# Reshaping a nanobody against a Bacillus FeS cluster biogenesis domain-containing protein

The target, a Bacillus FeS cluster biogenesis domain-containing protein or one domain of it: MNITITEKAAEALKQKMKTPSSYIKLHYDTEGCGCSVDGVPVLWLVDSKNQEDEVVETNKYPILVEKSKKLFFDDCLTLDWNPNGTFQLKSANEILNGWMTLVDKTGRD

The starting binder, a 115-residue nanobody: QLQLVESGGGLVQAGGSMRLSCAASRNLRIPQSGWHRQAPGKQRELVAKIIRDTPSTADSVKGRFTISRDNTKNTVYLQMNSLKVEDTAVYYCAALDTRSGEDYWGQGTQVTVSS

Structure prediction before any mutation:
């Protein structure tokens, strides 16, 4: 699994991560469909790495991905930033989530 | 080409409800649709989106707004409940062609929430 973060996305993450000890997690959300193959990638800010999390090194920030969910992602992903203030996750062939926010899952707020 | 037409906007009192509709001019195989809003002097922001059958909403409207889609009518809806004055904005329907990266936008509909 290879994740590239664009310069604009990295700057946006820096602005949103305000505190120094948070992790960025690429979570595969299956709640809306009840089917694991129809999940939606979402972007979380979390306090800690869980036992089931794998650290994916990138050209910028490391990203947590659940080990059991890695198979639902393409091998090569790009995390980009939209002019309208959202993130975009794409593969070589398609946009997987075109308007993502960084959802704060930390113990704050 | 593909056209998105919003309807349902207008004036509503705080605490009230309103439903926006976004009709597409042709049958869409668009896996991603959404609603964005722009208040005066603010940047346009994502309010709600639906990817295939999975909806989500921005934190600022969580629990108050619901996005849904009727594929038989090529229409996406935004149900807005417990409206606040800060929800006053122009609301834009959007669709994303996930293969080309091309996005489509409606012309917007004004929602004004009075106290």
């Amino acid at each position: 699994m290879n994740i590239t973060i664009t310069e604009k996305a990295a700057e946006a993450l820096k602005q949103k991560m305000k505190t120094p000890s948070s992790y960025i997690k690429l979570h595969y959300d299956t709640e809306g469909c009840g089917c694991s193959v129809d999940g939606v990638p979402v972007l979380w800010l979390v306090d800690s790495k869980n036992q089931e999390d794998e650290v994916v090194e990138t050209n910028k920030y490391p990203i947590l991905v659940e080990k059991s969910k890695k198979l639902f992602f393409d091998d090569c992903l790009t995390l980009d930033w939209n002019p309208n203030g959202t993130f975009q996750l794409k593969s070589a062939n398609e946009i997987l989530n075109g308007w993502m926010t960084l959802v704060d899952k930390t113990g704050r707020d | 080409q593909l056209q998105l037409v919003e309807s349902g906007g207008g004036l509503v009192q705080a605490g009230g409800s309103m439903r926006l509709s976004c009709a597409a001019s042709r049958n869409l195989r668009i896996p991603q649709s959404g609603w964005h809003r722009q208040a005066p002097g603010k940047q346009r922001e994502l309010v709600a989106k639906i990817i295939r059958d999975t909806p989500s909403t921005a934190d600022s409207v969580k629990g108050r707004f619901t996005i849904s889609r009727d594929n038989t009518k090529n229409t996406v809806y935004l149900q807005m409940n417990s409206l606040k004055v800060e929800d006053t904005a122009v609301y834009y329907c959007a669709a994303l062609d996930t293969r080309s990266g091309e996005d489509y936008w409606g012309q917007g509909t004004q929602v004004t929430v009075s106290s």

The site centres on a target loop that displays Ile95, Asn97, Gly98 and Trp99, offering both hydrophobic side chains and backbone for hydrogen bonds. Nearby lie the target's Val40, on a strand, and Asp38. Numbering is sequential along each chain and follows no antibody scheme.

Every structure here is predicted, and every effect comes from comparing computed interface scores, not from measurement. Each variant is built on the best design so far, which we call the template, and is judged against it.

## 1. A94V/T98A

We begin in CDR3 with A94V/T98A, which is predicted to impair binding. In the template, binder Ala94 rests against target Trp99, while binder Thr98 touches target Ile95 and pairs with its backbone. The variant cannot be placed reliably, so we cannot tell which replacement matters.

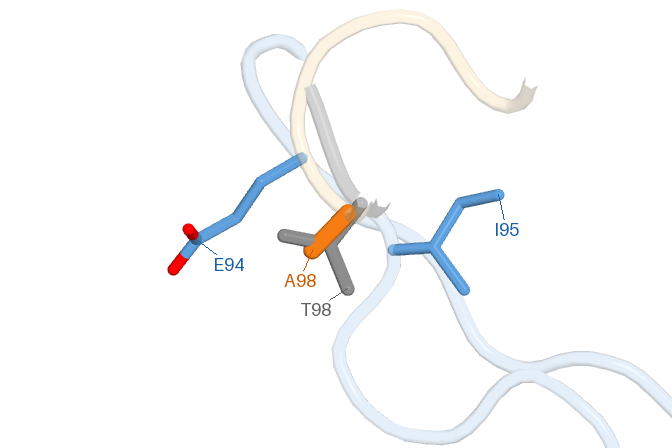
T98A beside target Glu94 and Ile95, with the old side chain gray, the new one orange and target residues blue. The close-ups each come from a single predicted structure, whose polar contacts are dashed; the description keeps to bonds found in a majority of the models.

## 2. Q32H/G34L/R52F/T98S

With Q32H/G34L/R52F/T98S, the modelled interaction gets weaker. Binder Gln32 hydrogen-bonds to the target backbone at Ile95, Leu96 and Gly98, and binder Arg52 does so at Asp38 and Gly39. A phenylalanine side chain cannot make such bonds, but with four replacements and an uncertain pose, that is only one possible cause.

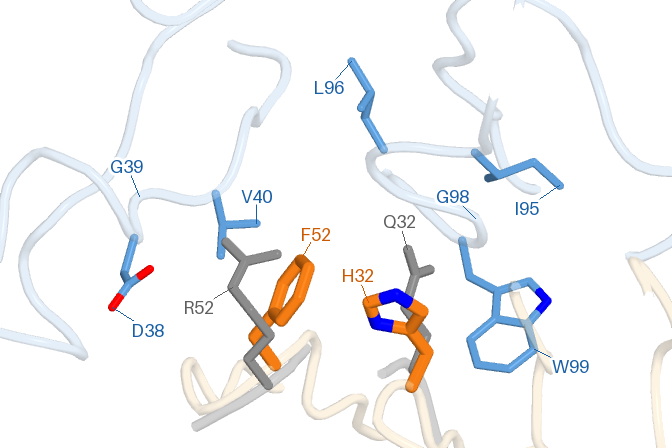
Q32H and R52F laid onto the template's pose, near target Asp38, Gly39, Ile95 and Gly98.

## 3. L96I/R99S

L96I/R99S is inferior by the score. Binder Leu96 lies against target Ile95, Gly98 and Trp99, whereas binder Arg99 only grazes target Asn93. Moving the leucine's branch point may spoil a close fit, though no dependable pose shows this.

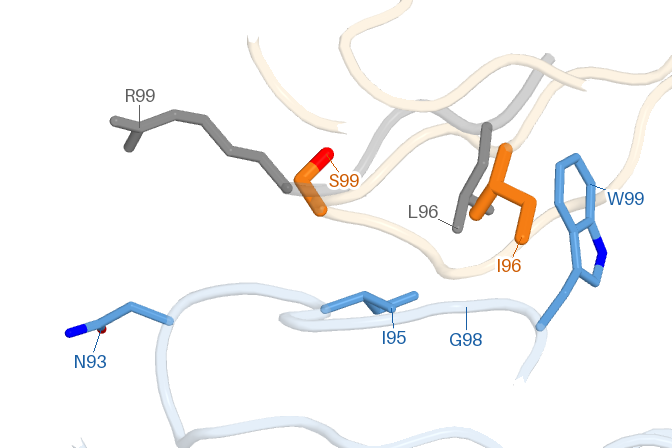
L96I and R99S with target Asn93, Ile95, Gly98 and Trp99.

## 4. A94P/G101S

The pair A94P/G101S is predicted to be deleterious. Binder Ala94 meets target Trp99, and binder Gly101 hardly reaches target Ile95. Proline lacks a backbone NH and could distort the base of CDR3, but this variant's placement is also unresolved. The starting design remains our template.

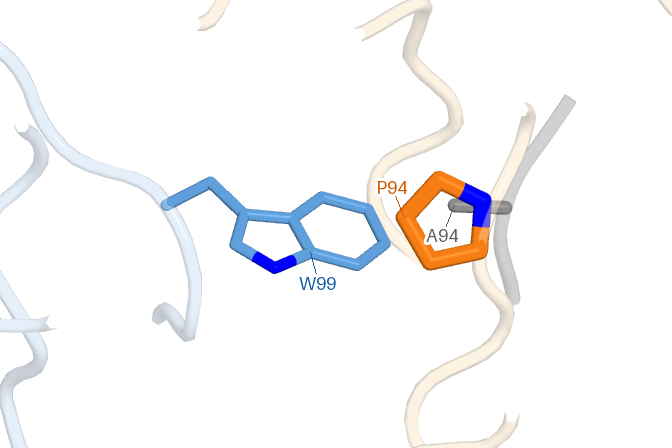
A94P beside target Trp99.

## 5. R99K/G101M

R99K/G101M is expected to enhance affinity. Both binder positions previously made only glancing contact. Now Lys99 forms a salt bridge with target Glu94, and Met101 lays its flexible side chain along target Asn93, Glu94 and Ile95. The charge pair, the added packing or both could account for the gain, and we carry both replacements forward.

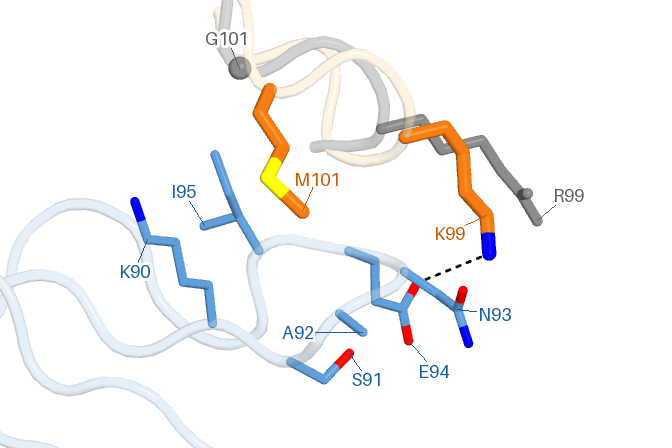
G101M and R99K along the target stretch from Lys90 to Ile95.

## 6. Q32A/I51V/A94F/K99R

Q32A/I51V/A94F/K99R is predicted to impair binding severely. The binder gives up the hydrogen-bonding amide of Gln32 and the lysine that pairs with target Glu94. It also shortens Ile51, which contacts target Val40 and Asn97, and puts a bulky ring where Ala94 meets target Trp99. No credible pose emerges, and any of these could contribute.

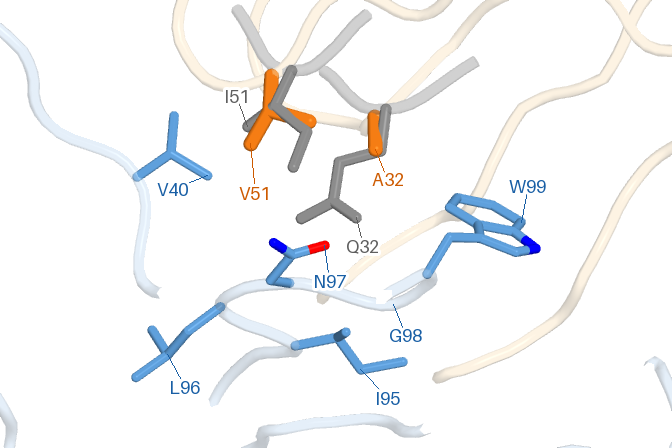
Q32A and I51V with target Val40 and the loop from Ile95 to Trp99.

## 7. Q32L/L96F/T98I/K99N

For Q32L/L96F/T98I/K99N, the modelled interaction gets much weaker. All four binder positions engage the target loop between Glu94 and Trp99. Leucine cannot reproduce glutamine's side-chain hydrogen bonds, and asparagine has no charge for the salt bridge. These are plausible costs, although the variant's arrangement is too uncertain to confirm them.

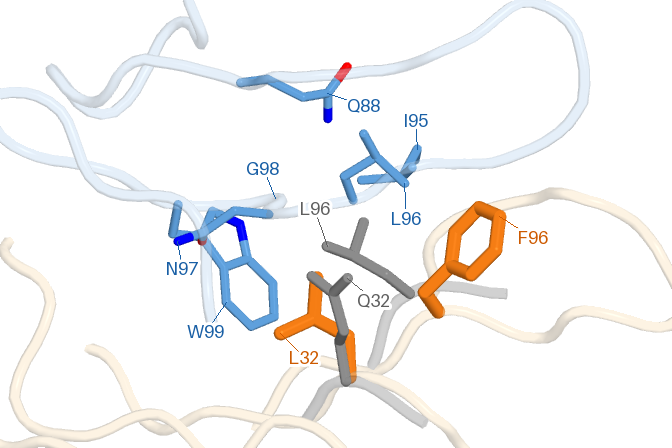
Q32L and L96F laid onto the template's pose, with target Gln88 and Ile95 through Trp99.

## 8. Q32E/D53R

Q32E/D53R is superior by the score and becomes the template. Binder Gln32 bonded to the target backbone at Ile95, Leu96 and Gly98. Glu32 shifts along the loop, lying against target Gly98 and Trp99 and bonding to their backbone, a natural role for a carboxylate facing NH groups.

Binder Asp53 had no stable contact, while Arg53 brushes target Gly32 and Asp38, where a positive charge may be more welcome. We cannot divide the credit, and the gain comes even though binder His36 loses its hydrogen bond to target Asn84.

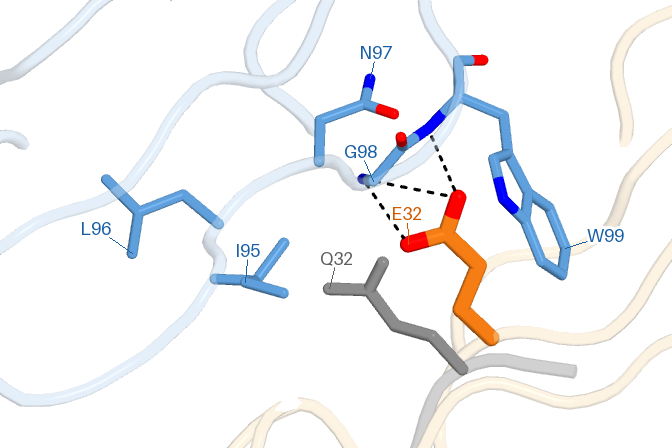
Q32E beside the target loop from Ile95 to Trp99.

## 9. I51L

The single replacement I51L is predicted to improve binding. This CDR2 side chain touches target Val40 and Asn97 both before and after, so the contacts alone do not explain the gain. Leucine's shape may simply fit that surface better. It joins the template.

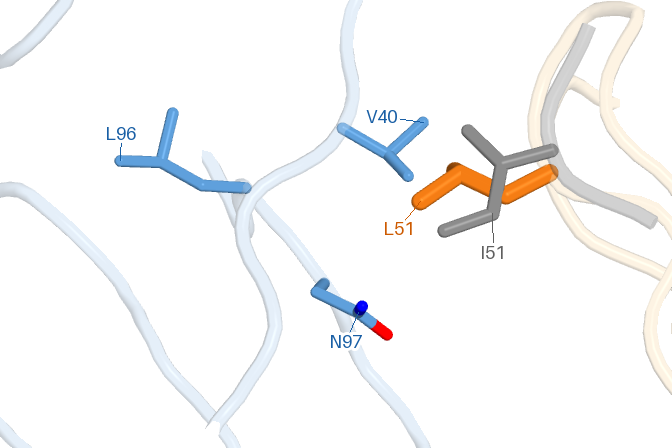
I51L with target Val40, Leu96 and Asn97.

## 10. T54R/D103E

T54R/D103E is predicted to be neutral. Binder Thr54 touched target Val40. Arg54 keeps that contact, reaches target Thr30, forms a salt bridge with Asp29 and bonds to the backbone of Asp29 and Glu31. Binder Glu103 adds a hydrogen bond to target Trp99. The cost of ordering and desolvating long polar side chains may cancel these additions, and the template stays as it is.

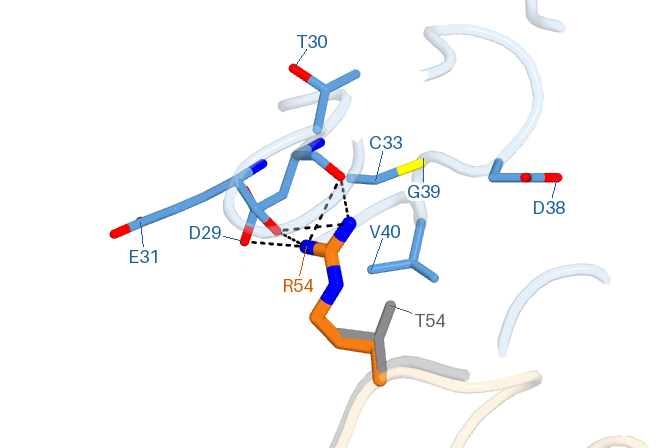
T54R among target Asp29, Thr30, Glu31 and Val40.

## 11. S33T/L96H

S33T/L96H is expected to reduce affinity sharply. The contact partners are unchanged: binder position 33 still skims target Trp99, and binder His96 meets target Ile95, Gly98 and Trp99 as leucine did. One reasonable inference is that a polar imidazole sits poorly on this largely hydrophobic patch, though the two replacements are not separated here.

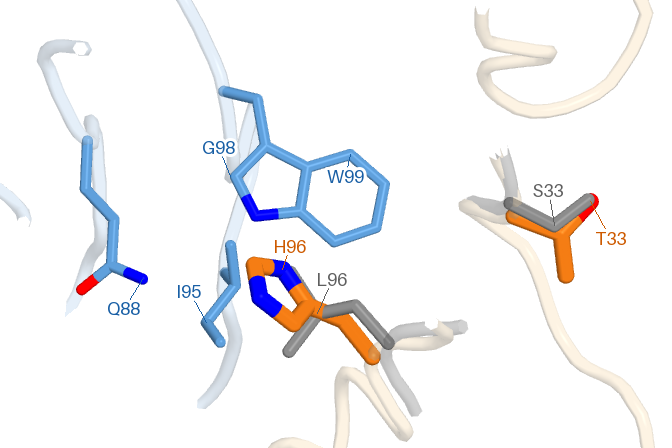
L96H and S33T with target Gln88, Ile95, Gly98 and Trp99.

## 12. I30Y/S33T/S56T/T98S

With I30Y/S33T/S56T/T98S, the modelled interaction gets stronger, and all four enter the template. On the binder, position 30 still has no lasting contact, Thr33 still skims target Trp99, and Thr56 now just reaches target Thr101. Binder Ser98 keeps the backbone bond to target Ile95 without threonine's packing, and binder Arg52 settles against target Asp38.

These small shifts offer no clear explanation. But since S33T is tolerated here, L96H becomes the likelier cause of the loss in variant 11.

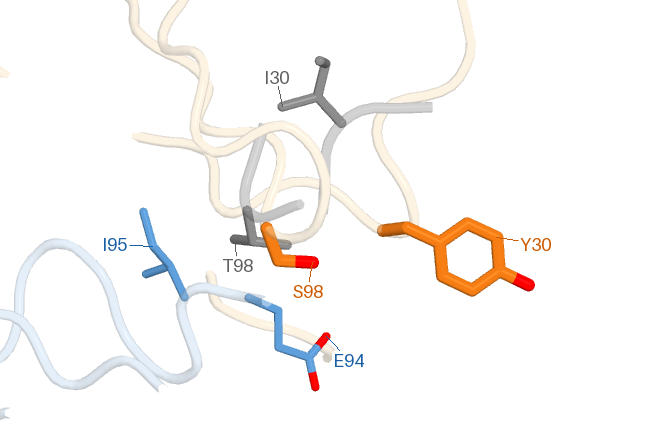
T98S and I30Y, shown with target Glu94 and Ile95.

## 13. L51F/S98Q

L51F/S98Q is far inferior by the score. Binder Phe51 adds target Leu96 to its neighbours Val40 and Asn97, and binder Gln98 adds a hydrogen bond to the backbone of target Ile95. The loss is therefore not evident from the contacts. Perhaps one or both larger side chains strain the fit.

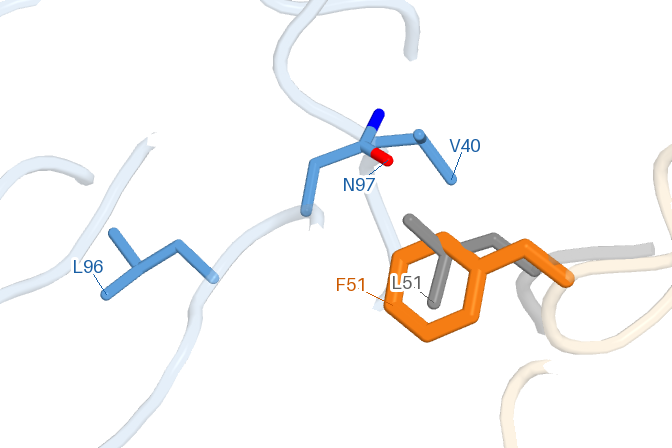
L51F with target Val40, Leu96 and Asn97.

## 14. E32D/T56I/A95D/L96V

E32D/T56I/A95D/L96V is expected to reduce affinity. Binder Asp32, shorter than glutamate, retains only the backbone bond to target Gly98, and binder Val96 no longer reaches that glycine. Binder Ile56 has no stable partner, and Asp95 puts a charge near target Trp99.

Packing also shifts elsewhere in the binder, with gains at Met101, Asp103 and Trp105 and losses at Leu46, Lys49 and Arg52. Reduced reach toward the target loop is a plausible cause, but it is not isolated.

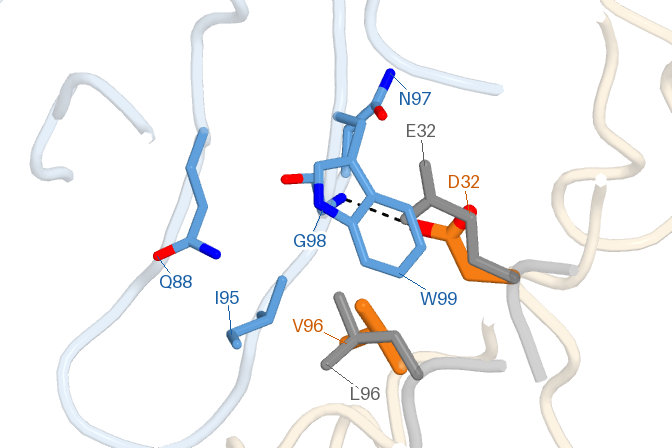
L96V and E32D with target Gln88, Ile95, Asn97, Gly98 and Trp99.

## 15. D103E

D103E on its own leaves the modelled interaction essentially unchanged. Binder Asp103 has no persistent contact, while the longer glutamate hydrogen-bonds to target Trp99. As in variant 10, that bond brings no evident benefit, so the template keeps aspartate.

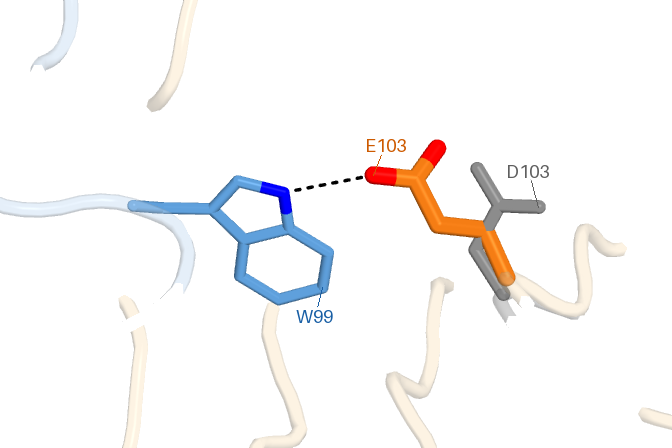
D103E beside target Trp99.

## 16. G34R

G34R is predicted to be strongly deleterious. Binder Gly34 lies just within reach of target Trp99, and with arginine there the complex has no trustworthy arrangement. Glycine probably leaves room for the indole ring. That would also fit variant 2, which had leucine here among other replacements.

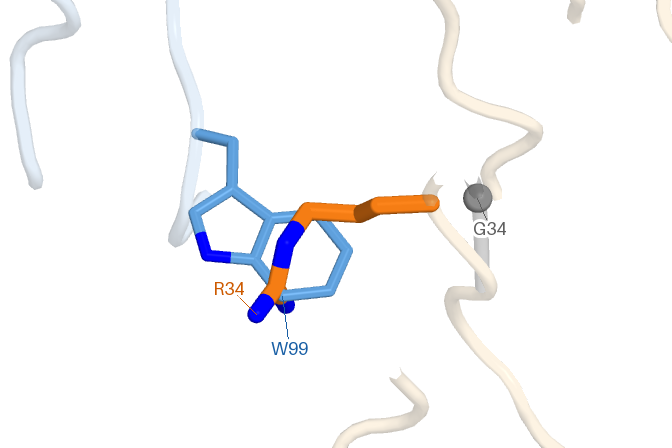
G34R laid onto the template's pose, beside target Trp99.

## 17. R53F/T54N

R53F/T54N is about equal to the template by the score. Binder Phe53 rests on target Cys33, as Arg53 does in the current template. Where binder Thr54 now makes only faint contacts, Asn54 bonds to target Asp29 and lies against Val40. This part of CDR2 appears tolerant, and neither replacement is kept.

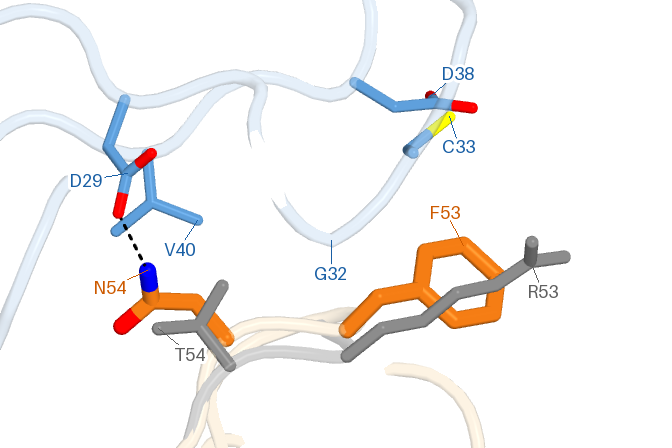
T54N and R53F with target Asp29, Gly32, Cys33, Asp38 and Val40.

## What this target wants from a binder

The best design is variant 12, which carries I30Y/Q32E/S33T/I51L/D53R/S56T/T98S/R99K/G101M. It is far superior to the start by the score, and its interface is predicted with confidence.

Its sequence: QLQLVESGGGLVQAGGSMRLSCAASRNLRYPETGWHRQAPGKQRELVAKILRRTPTTADSVKGRFTISRDNTKNTVYLQMNSLKVEDTAVYYCAALDSKSMEDYWGQGTQVTVSS

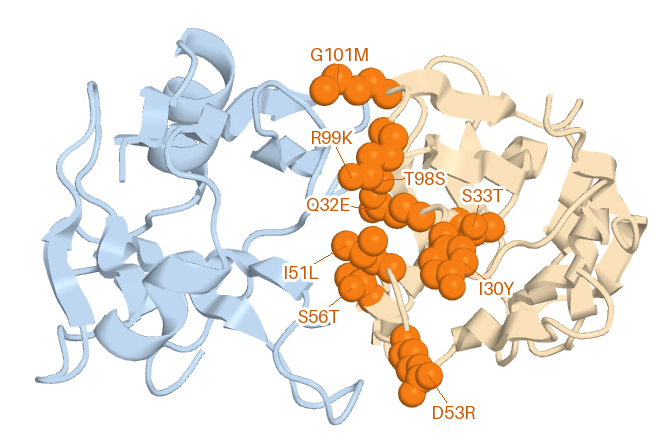
The whole final complex, with the target pale blue, the binder pale orange and side chains that differ from the start as orange spheres.

The predictions favor a binder that surrounds target Trp99 without crowding it. Binder His36, Leu46, Lys49, Ala94 and Leu96 all meet that residue, with Gly34 apparently leaving it space. His36 and Lys49 also hydrogen-bond to target Asn84 and Asn97, respectively.

Along the same loop, they favor a glutamate at binder position 32 that reaches the backbone of target Gly98 and Trp99, and a small serine or threonine at binder position 98, whose backbone pairs with target Ile95. Binder Lys99 and Met101, introduced together, supply a positive charge for target Glu94 and packing around it. In CDR2, leucine is preferred at position 51 against target Val40 and Asn97, while positions 53 and 54 allow more variety.

The predictions argue against bulk at binder position 34 and, less directly, against histidine at 96. Variants that enlarge binder Ala94, otherwise replace Leu96, shorten position 32 or put phenylalanine at 51 also fare worse, though always alongside other replacements. Extra polar contacts from binder positions 54 and 103 bring no predicted gain, so a close fit to the target loop appears to matter more than simply adding contacts.